A single tryptophan stands out among the residues of this site, a surface of strands and short helices on a GFA family protein from Pseudomonadota. The binder is a nanobody, numbered sequentially along its chain rather than by an antibody scheme. All structures and binding effects here are computed, and none has been measured.

The target sequence: MVMSEQESRIWYGSCHCGQVKFTVITVLDKVVQCNCSICSKKGVLHHRVKPEQFQLLQGQEALQLYQFDTKEAKHWFCRHCGIHPFSNPRAAPDMISINVCCLDDFELDMVKPEVIPFDGRNWEAAVAKLNQQLNF

The starting nanobody: QVQLQESGGGLVQPGGSLRLSCAASGSISSFALVGWYRQAPGKQRELVAAIYLLGFLEYADSVKGRFTISRDNAKNTVYLQMNSLKPEDTAVYYCTASRAGEFNLYWGQGTQVTVSS

In silico complex, binder last:
Amino acid sequence: MVMSEQESRIWYGSCHCGQVKFTVITVLDKVVQCNCSICSKKGVLHHRVKPEQFQLLQGQEALQLYQFDTKEAKHWFCRHCGIHPFSNPRAAPDMISINVCCLDDFELDMVKPEVIPFDGRNWEAAVAKLNQQLNF
Amino acid sequence: QVQLQESGGGLVQPGGSLRLSCAASGSISSFALVGWYRQAPGKQRELVAAIYLLGFLEYADSVKGRFTISRDNAKNTVYLQMNSLKPEDTAVYYCTASRAGEFNLYWGQGTQVTVSS
């Protein structure tokens, strides 16, 4: 990572229409690129955080839940504009996975996080390796 | 259920001060966010100040240097000290809180602040 101090900061995030707004307090050092069916269609880069790092600021009434298959992952989206700003991932259901493209100041070329590929199509075989990589 | 009750609002002259208090029905040490929003007539509700569990503070640009948010966990109370008040600070002020990992905010009933000459 090229960030000199590696200190947590506040990141502000939103959906496209602006009705959902939130903050994430984190060092944005790693993102996960999952190839599973829903993540491929979202085109999402994930950053996993603990619950105390995330705060919804507005838009509770705009958030809607989508689940499928085993219904273990929770996919939250803005019902007005369709953006998926965050989820509760199957691999860590008590944590929050942030769509970093919804962070207002995020630019991949400026932040340069480590991109960790995850084979979500072979979830059972891949999940232990992912958890180790996120704790590395 | 969390209940929040504001107090300390009122009528004040420009340049004056008020201190808002928000009493919570449960321990606020478990809250990941505590804060204040305000809504003026005909306007959208806006964030005024917040304390995040991890120690970060946030203020709206319009109140920086004039307002100070604080909390006293032993008293389950959140405060907003408002100094150098201006007519544009006139609004209903709402206390808000959220627990870690929740996608909802709890709201108080609001307290009116009126800044008028």
């Amino acid at each position: 990572m090229v960030m000199s101090e590696q200190e947590s900061r506040i990141w502000y995030g939103s959906c496209h229409c602006g009705q959902v707004k939130f903050t994430v307090i984190t060092v944005l050092d790693k993102v996960v690129q999952c190839n599973c069916s829903i993540c491929s269609k979202k085109g999402v880069l994930h950053h996993r955080v603990k619950p105390e790092q995330f705060q919804l600021l507005q838009g509770q009434e705009a958030l809607q839940l989508y689940q499928f298959d085993t219904k273990e992952a929770k996919h939250w989206f803005c019902r007005h504009c369709g953006i998926h700003p965050f989820s509760n991932p199957r691999a860590a259901p008590d944590m929050i996975s942030i769509n970093v493209c919804c962070l207002d100041d995020f630019e991949l070329d400026m932040v340069k996080p480590e991109v960790i590929p995850f084979d979500g199509r072979n979830w059972e075989a891949a999940v232990a390796k992912l958890n180790q990589q996120l704790n590395f | 259920q969390v209940q929040l009750q504001e107090s300390g609002g009122g009528l004040v002259q420009p340049g004056g001060s008020l201190r808002l208090s928000c009493a919570a029905s449960g321990s606020i040490s478990s809250f990941a966010l505590v804060g204040w929003y305000r809504q003026a007539p005909g306007k959208q509700r806006e964030l005024v100040a917040a304390i995040y569990l991890l120690g970060f503070l946030e203020y709206a640009d319009s109140v920086k240097g004039r307002f100070t948010i604080s909390r006293d966990n032993a008293k389950n109370t959140v405060y907003l000290q408002m100094n150098s008040l201006k007519p544009e600070d006139t609004a209903v002020y709402y206390c808000t809180a959220s627990r870690a990992g929740e996608f909802n905010l709890y709201w108080g009933q609001g307290t009116q602040v009126t800044v008028s000459s």

The first mutant combines Y52D in CDR2 with S98N in CDR3. The starting design has no reliable pose, so neither old residue has known partners. By the model, the mutant is less likely to bind. It finds no reliable pose either, leaving the loss unexplained, and the starting design remains the running best.

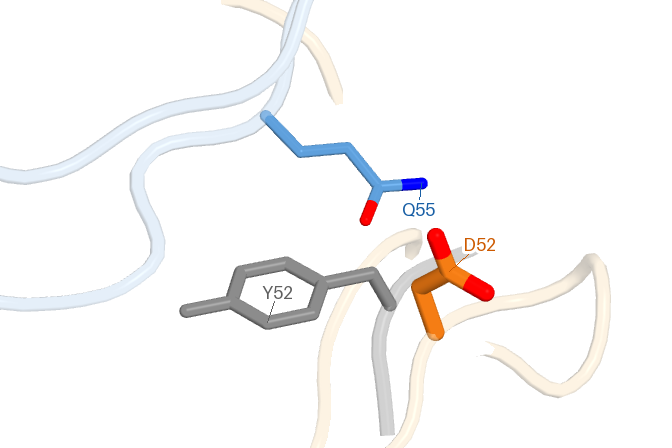
Y52D near target Q55, with the old binder overlaid on the new pose, the old side chain gray, the new one orange and target residues blue. Only one of the repeated predictions is pictured each time, with dashes for its possible hydrogen bonds; the description keeps to bonds found in a majority of the models.

E58L replaces a CDR2 glutamate, likewise without known partners, with leucine. The model finds this mutant far more likely to bind, and it becomes the running best. A pose emerges in which L58 lies against target I10 and Y12, whose hydrophobic surfaces probably suit a shorter, branched side chain.

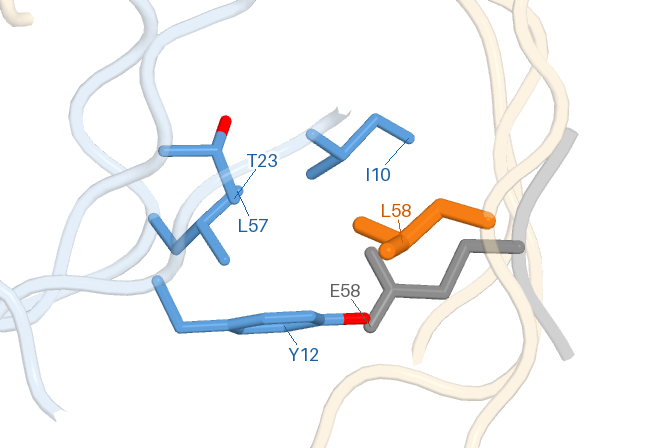
E58L with target I10, Y12, T23 and L57.

In CDR1, L33H changes a leucine that rests against target Q55. Predicted binding becomes far less likely, and the mutation is dropped. The pose is no longer dependable, which suggests that a flat, polar ring cannot fill the leucine's place.

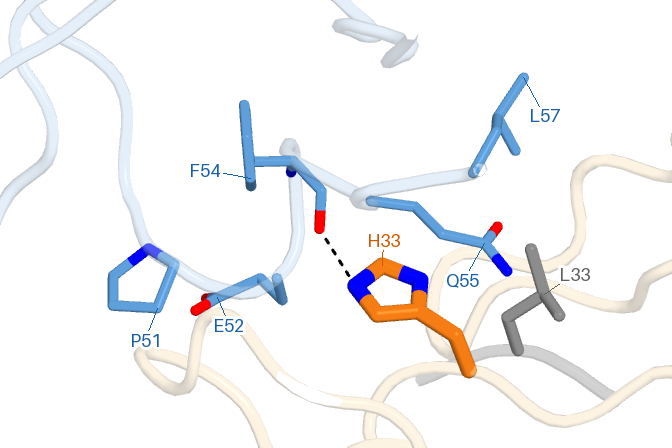
L33H with target P51, E52, F54, Q55 and L57.

Next, L53K and L58D put two charges into CDR2. Binder L53 has no steady partner, while L58 touches target I10 and Y12. The pair is more likely to bind, by the model, and both mutations enter the running best. K53 still has no steady partner, but D58 keeps both contacts and adds a hydrogen bond to Y12. Binder Y52 gains target I10 and T23, while binder F103 loses target L56. The new bond is a plausible cause, though the two mutations are not separated.

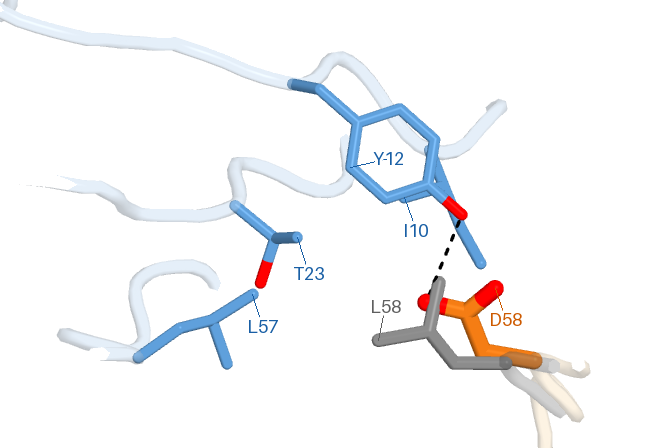
L58D with target I10, Y12, T23 and L57.

L33F and Y52V come together. Binder L33 touches target Q55, and Y52 spreads across target I10, T23, I25 and Q55, with a hydrogen bond to T23. This mutant is predicted to be far less likely to bind and is set aside. F33 adds target L57, but V52 keeps only its packing on I10 and T23, and binder L54 and F56 lose contacts too. Shrinking the tyrosine may loosen CDR2, although L33F could share the blame.

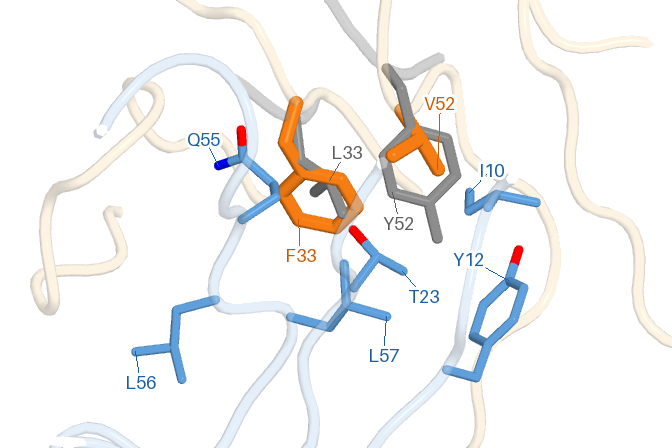
Y52V and L33F with target I10, Y12, T23, Q55, L56 and L57, the old binder overlaid on the new pose.

Y52P alone swaps that same broadly connected tyrosine for proline. The modelled chance of binding falls steeply, so the tyrosine stays. P52 only grazes target Q55, and binder L54, F56 and D58 each lose a partner. Gains in the other loops do not compensate, probably because proline lacks the reach to hold CDR2 against the target's strands.

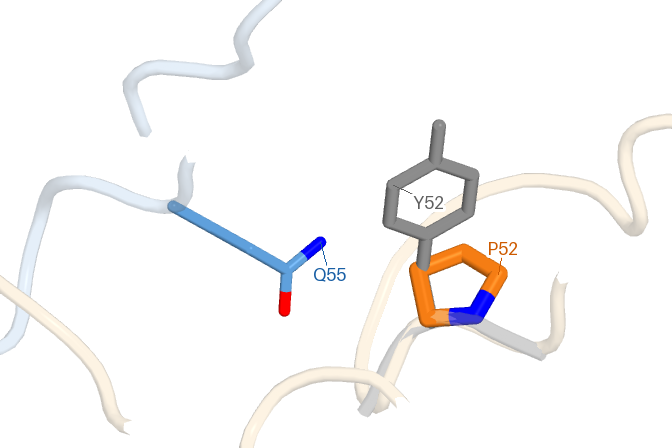
Y52P near target Q55, the old binder overlaid on the new pose.

Another mutant pairs D58R with F103Y. Binder D58 touches target I10 and bonds to Y12. Binder F103, in CDR3, nestles against target F54, F86 and the tryptophan, W76, while its backbone bonds to target Q60. By the model, binding is far less likely, and neither mutation is kept. R58 retains only packing on Y12. Y103 keeps the aromatic partners, adds target I96 and trades the Q60 bond for one to target N88. The long arginine seems the likelier culprit, but a hydroxyl may also be costly among those rings.

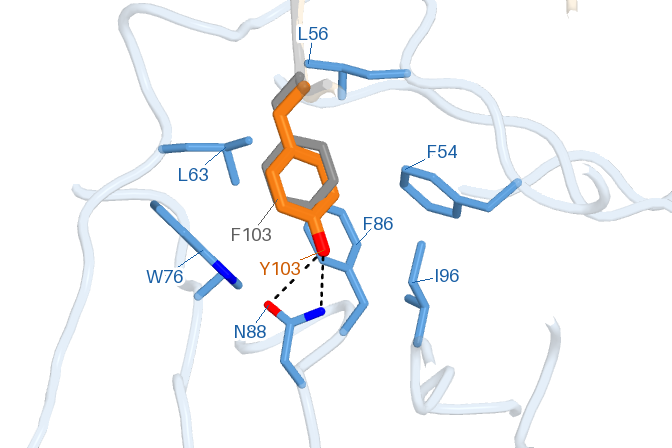
F103Y with target F54, L56, L63, W76, F86, N88 and I96.

L33N puts a small amide in place of the leucine beside target Q55. The mutant is less likely to bind in the model, and leucine is retained. N33 still touches Q55 and even hydrogen-bonds to it, while contacts elsewhere are both gained and lost. A new bond need not be a net gain, since a polar group must shed water to form it.

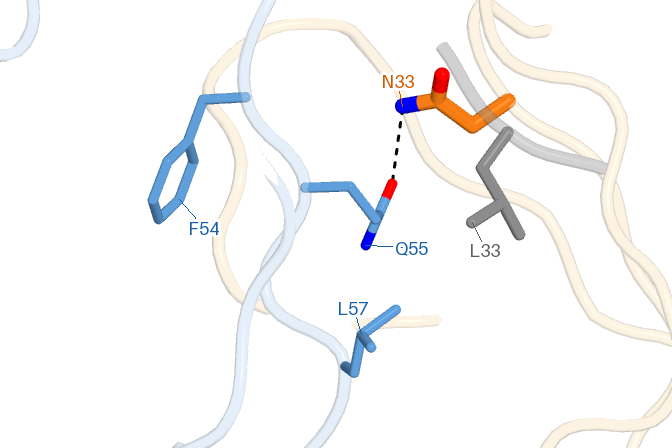
L33N with target F54, Q55 and L57.

L33Y, L57F and G101P alter all three loops. Beforehand, binder L33 contacts target Q55, binder L57 brushes target I10, and binder G101 brushes target P51. The model rates this combination far less likely to bind, and it is discarded. The nanobody docks differently, with Y33 at target Q60, F57 lacking a steady partner, and P101 against target P51, D94 and I96, its backbone bonded to N88. With the whole pose changed, no single mutation can be blamed.

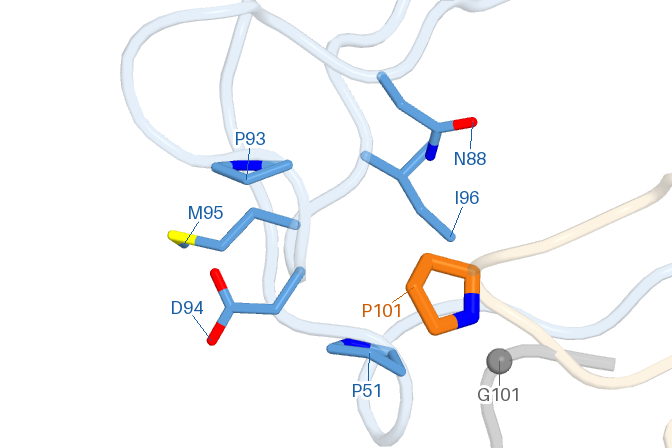
G101P with target P51, N88, P93, D94, M95 and I96.

L54P, D58G and S98Q replace a leucine lying on target I25 and Q53, the aspartate at target I10 and Y12, and a serine bonded to target Q55. Binding is much less likely, by the model, so the running best stands. No trustworthy pose remains. Disturbing three contact points at once, two with residues that alter backbone flexibility, may simply be too much.

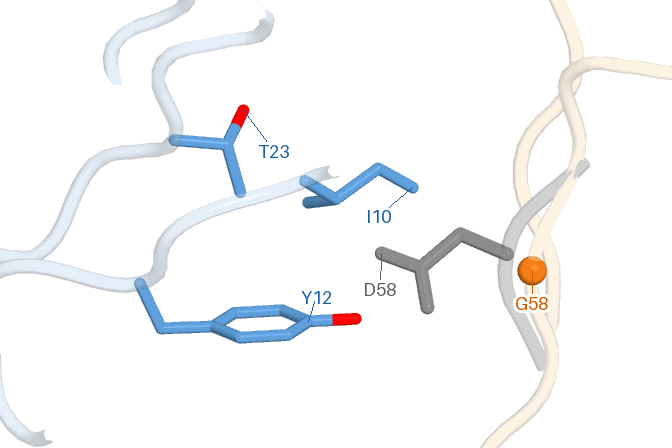
D58G with target I10, Y12 and T23, the mutant overlaid on the earlier design's pose.

Y52H offers a smaller ring for the tyrosine that spans target I10, T23, I25 and Q55. This mutant comes out far less likely to bind in the model and is not kept. H52 touches I10 and T23 but loses the rest, including the hydrogen bond, and binder L54 and F56 give up contacts. Although binder G101 gains backbone bonds, a ring without tyrosine's length appears insufficient.

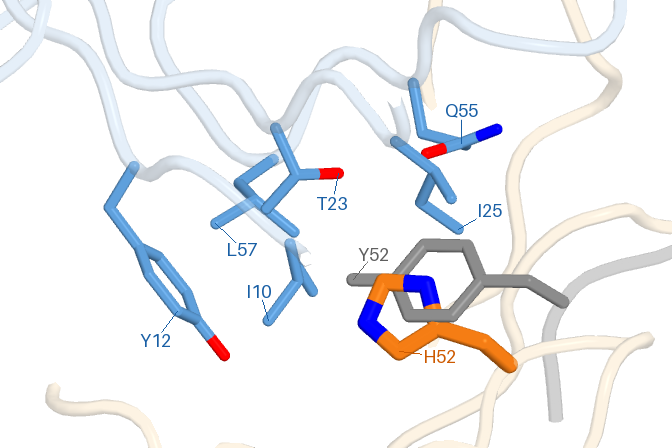
Y52H with target I10, Y12, T23, I25, Q55 and L57.

F103H makes a similar exchange at the phenylalanine among target F54, W76 and F86. The model judges it less likely to bind, so phenylalanine stays. H103 touches only W76, and the backbone bond to target Q60 is gone. This aromatic cluster probably prefers a larger, less polar ring.

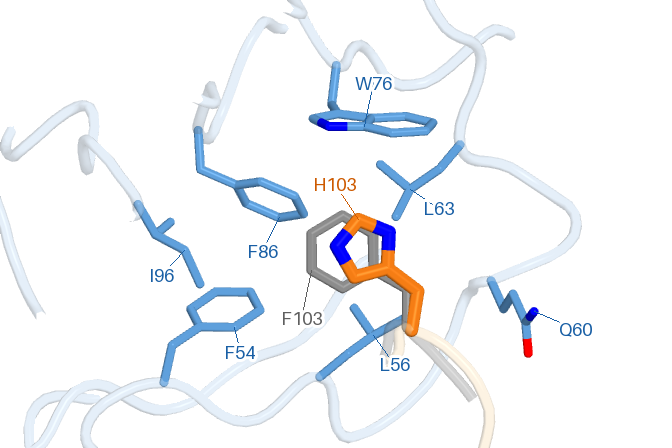
F103H with target F54, L56, Q60, L63, W76, F86 and I96.

D58E lengthens by one carbon the aspartate that touches target I10 and bonds to Y12. The computed likelihood of binding drops sharply, and aspartate is retained. E58 still touches and bonds to Y12, but both it and binder Y52 lose I10. Since the charge is unchanged, length is the likely problem. That would fit the earlier gain from replacing glutamate with the shorter leucine.

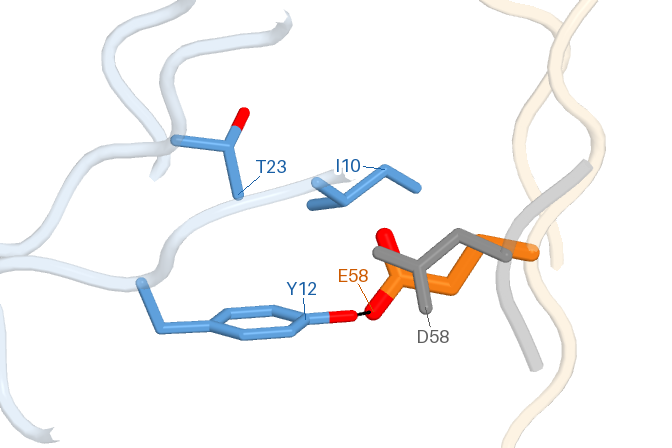
D58E with target I10, Y12 and T23.

In CDR3, A100P replaces an alanine that sits against target P51 and E52. By the model, this mutant is more likely to bind, and it becomes the running best. P100 keeps only P51. Elsewhere, binder K53 reaches target E52, binder F103 regains target L56, and framework L47 meets target L57 as binder L105 leaves it. Proline may stiffen the loop in a useful shape, which its own contacts would not reveal.

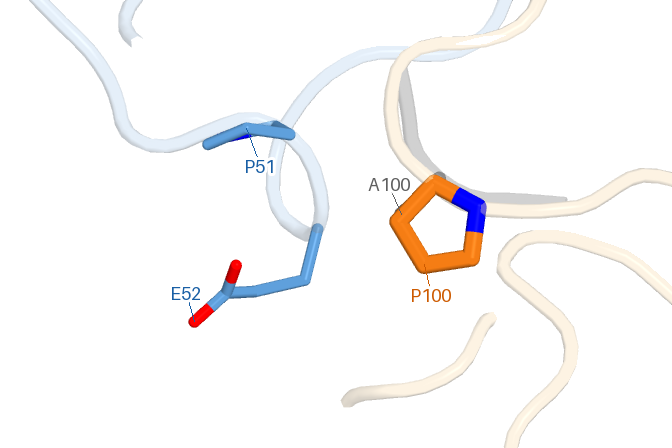
A100P with target P51 and E52.

A32N and V34I in CDR1 arrive with N104S in CDR3. Binder A32 skims target F54 and Q55, V34 has no steady partner, and N104 skims target Q60. Together they make predicted binding more likely, and all three are carried forward. N32 lies against target E52 and hydrogen-bonds to Q55 and the backbone of F54. S104 bonds to Q60, I34 stays without a partner, and binder L54 takes over from K53 at E52. Turning glancing contacts into hydrogen bonds probably helps, though the credit cannot be divided.

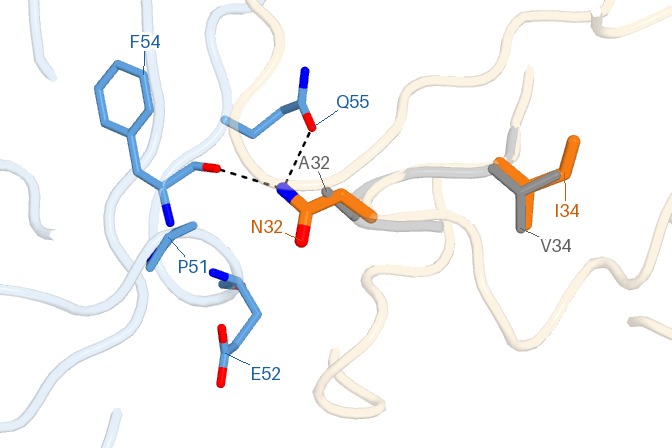
A32N and V34I with target P51, E52, F54 and Q55.

Y52K puts a long, flexible cation in place of the tyrosine covering target I10, T23, I25 and Q55. The model makes this mutant less likely to bind, and it is left behind. K52 bonds to T23 and touches I25, but misses I10 and Q55, and binder L54 loses all three of its partners. Lysine seems to supply tyrosine's reach without its broad face, perhaps explaining a milder loss than with histidine or proline.

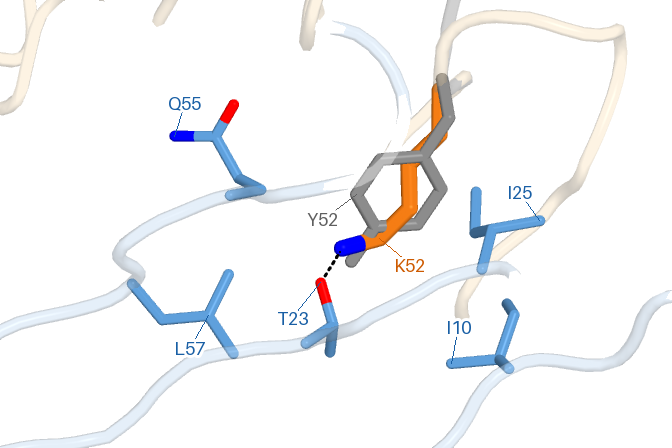
Y52K with target I10, T23, I25, Q55 and L57.

L54R is paired with D58E. Binder L54 rests on target I25, E52 and Q53, and D58 on target I10 and Y12. The mutant is far less likely to bind, by the model, and neither mutation is kept. R54 abandons the leucine's partners for a hydrogen bond to target S8, while E58 merely touches Y12. Because D58E was already very costly alone, the arginine's own effect is uncertain.

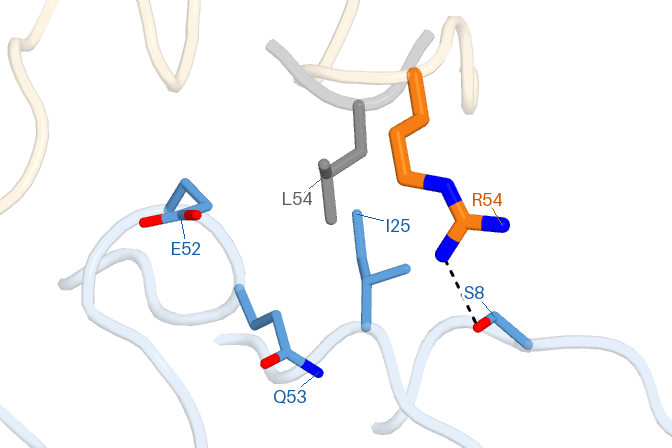
L54R with target S8, I25, E52 and Q53.

The best design overall carries A32N, V34I, L53K, E58D (by way of leucine), A100P and N104S. It has a confidently predicted interface and, by the model, is far more likely to bind than the starting nanobody.

Its sequence: QVQLQESGGGLVQPGGSLRLSCAASGSISSFNLIGWYRQAPGKQRELVAAIYKLGFLDYADSVKGRFTISRDNAKNTVYLQMNSLKPEDTAVYYCTASRPGEFSLYWGQGTQVTVSS

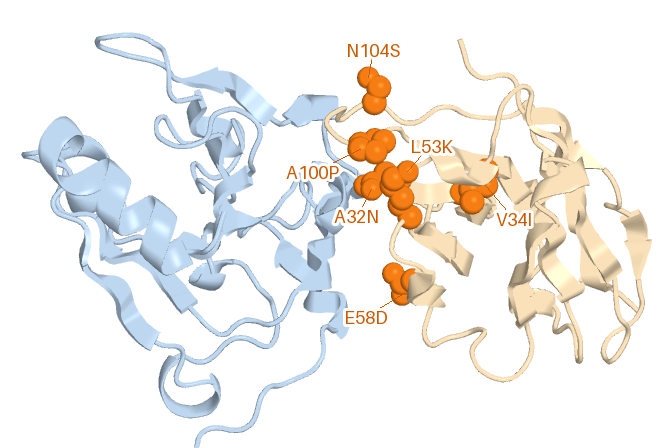
The final complex, with the target pale blue, the binder pale orange and side chains that differ from the start as orange spheres.

The predictions favor a binder that covers two patches of this target. On the strands bearing target I10, Y12, T23 and I25, they favor tyrosine at binder position 52, broad enough to pack and long enough to bond to T23. Position 58 suits a short side chain that keeps I10 in reach, with aspartate also bonding to Y12. Binder L54 and F56 add hydrophobic cover, though neither is tested alone. At the second patch, formed by target F54, L56, L63, W76 and F86, the favored residue is phenylalanine at binder position 103.

Around these patches, the predictions favor leucine at binder position 33 against target Q55 and proline at 100 against target P51. The best design also has small polar residues at 32, 98 and 104 bonding to target Q55 and Q60, while framework Y37 and L47 meet target L57. By the model, the things to avoid are long charged side chains at 58, polar replacements at 33, histidine at 103, and any residue at 52 that gives up tyrosine's reach or breadth.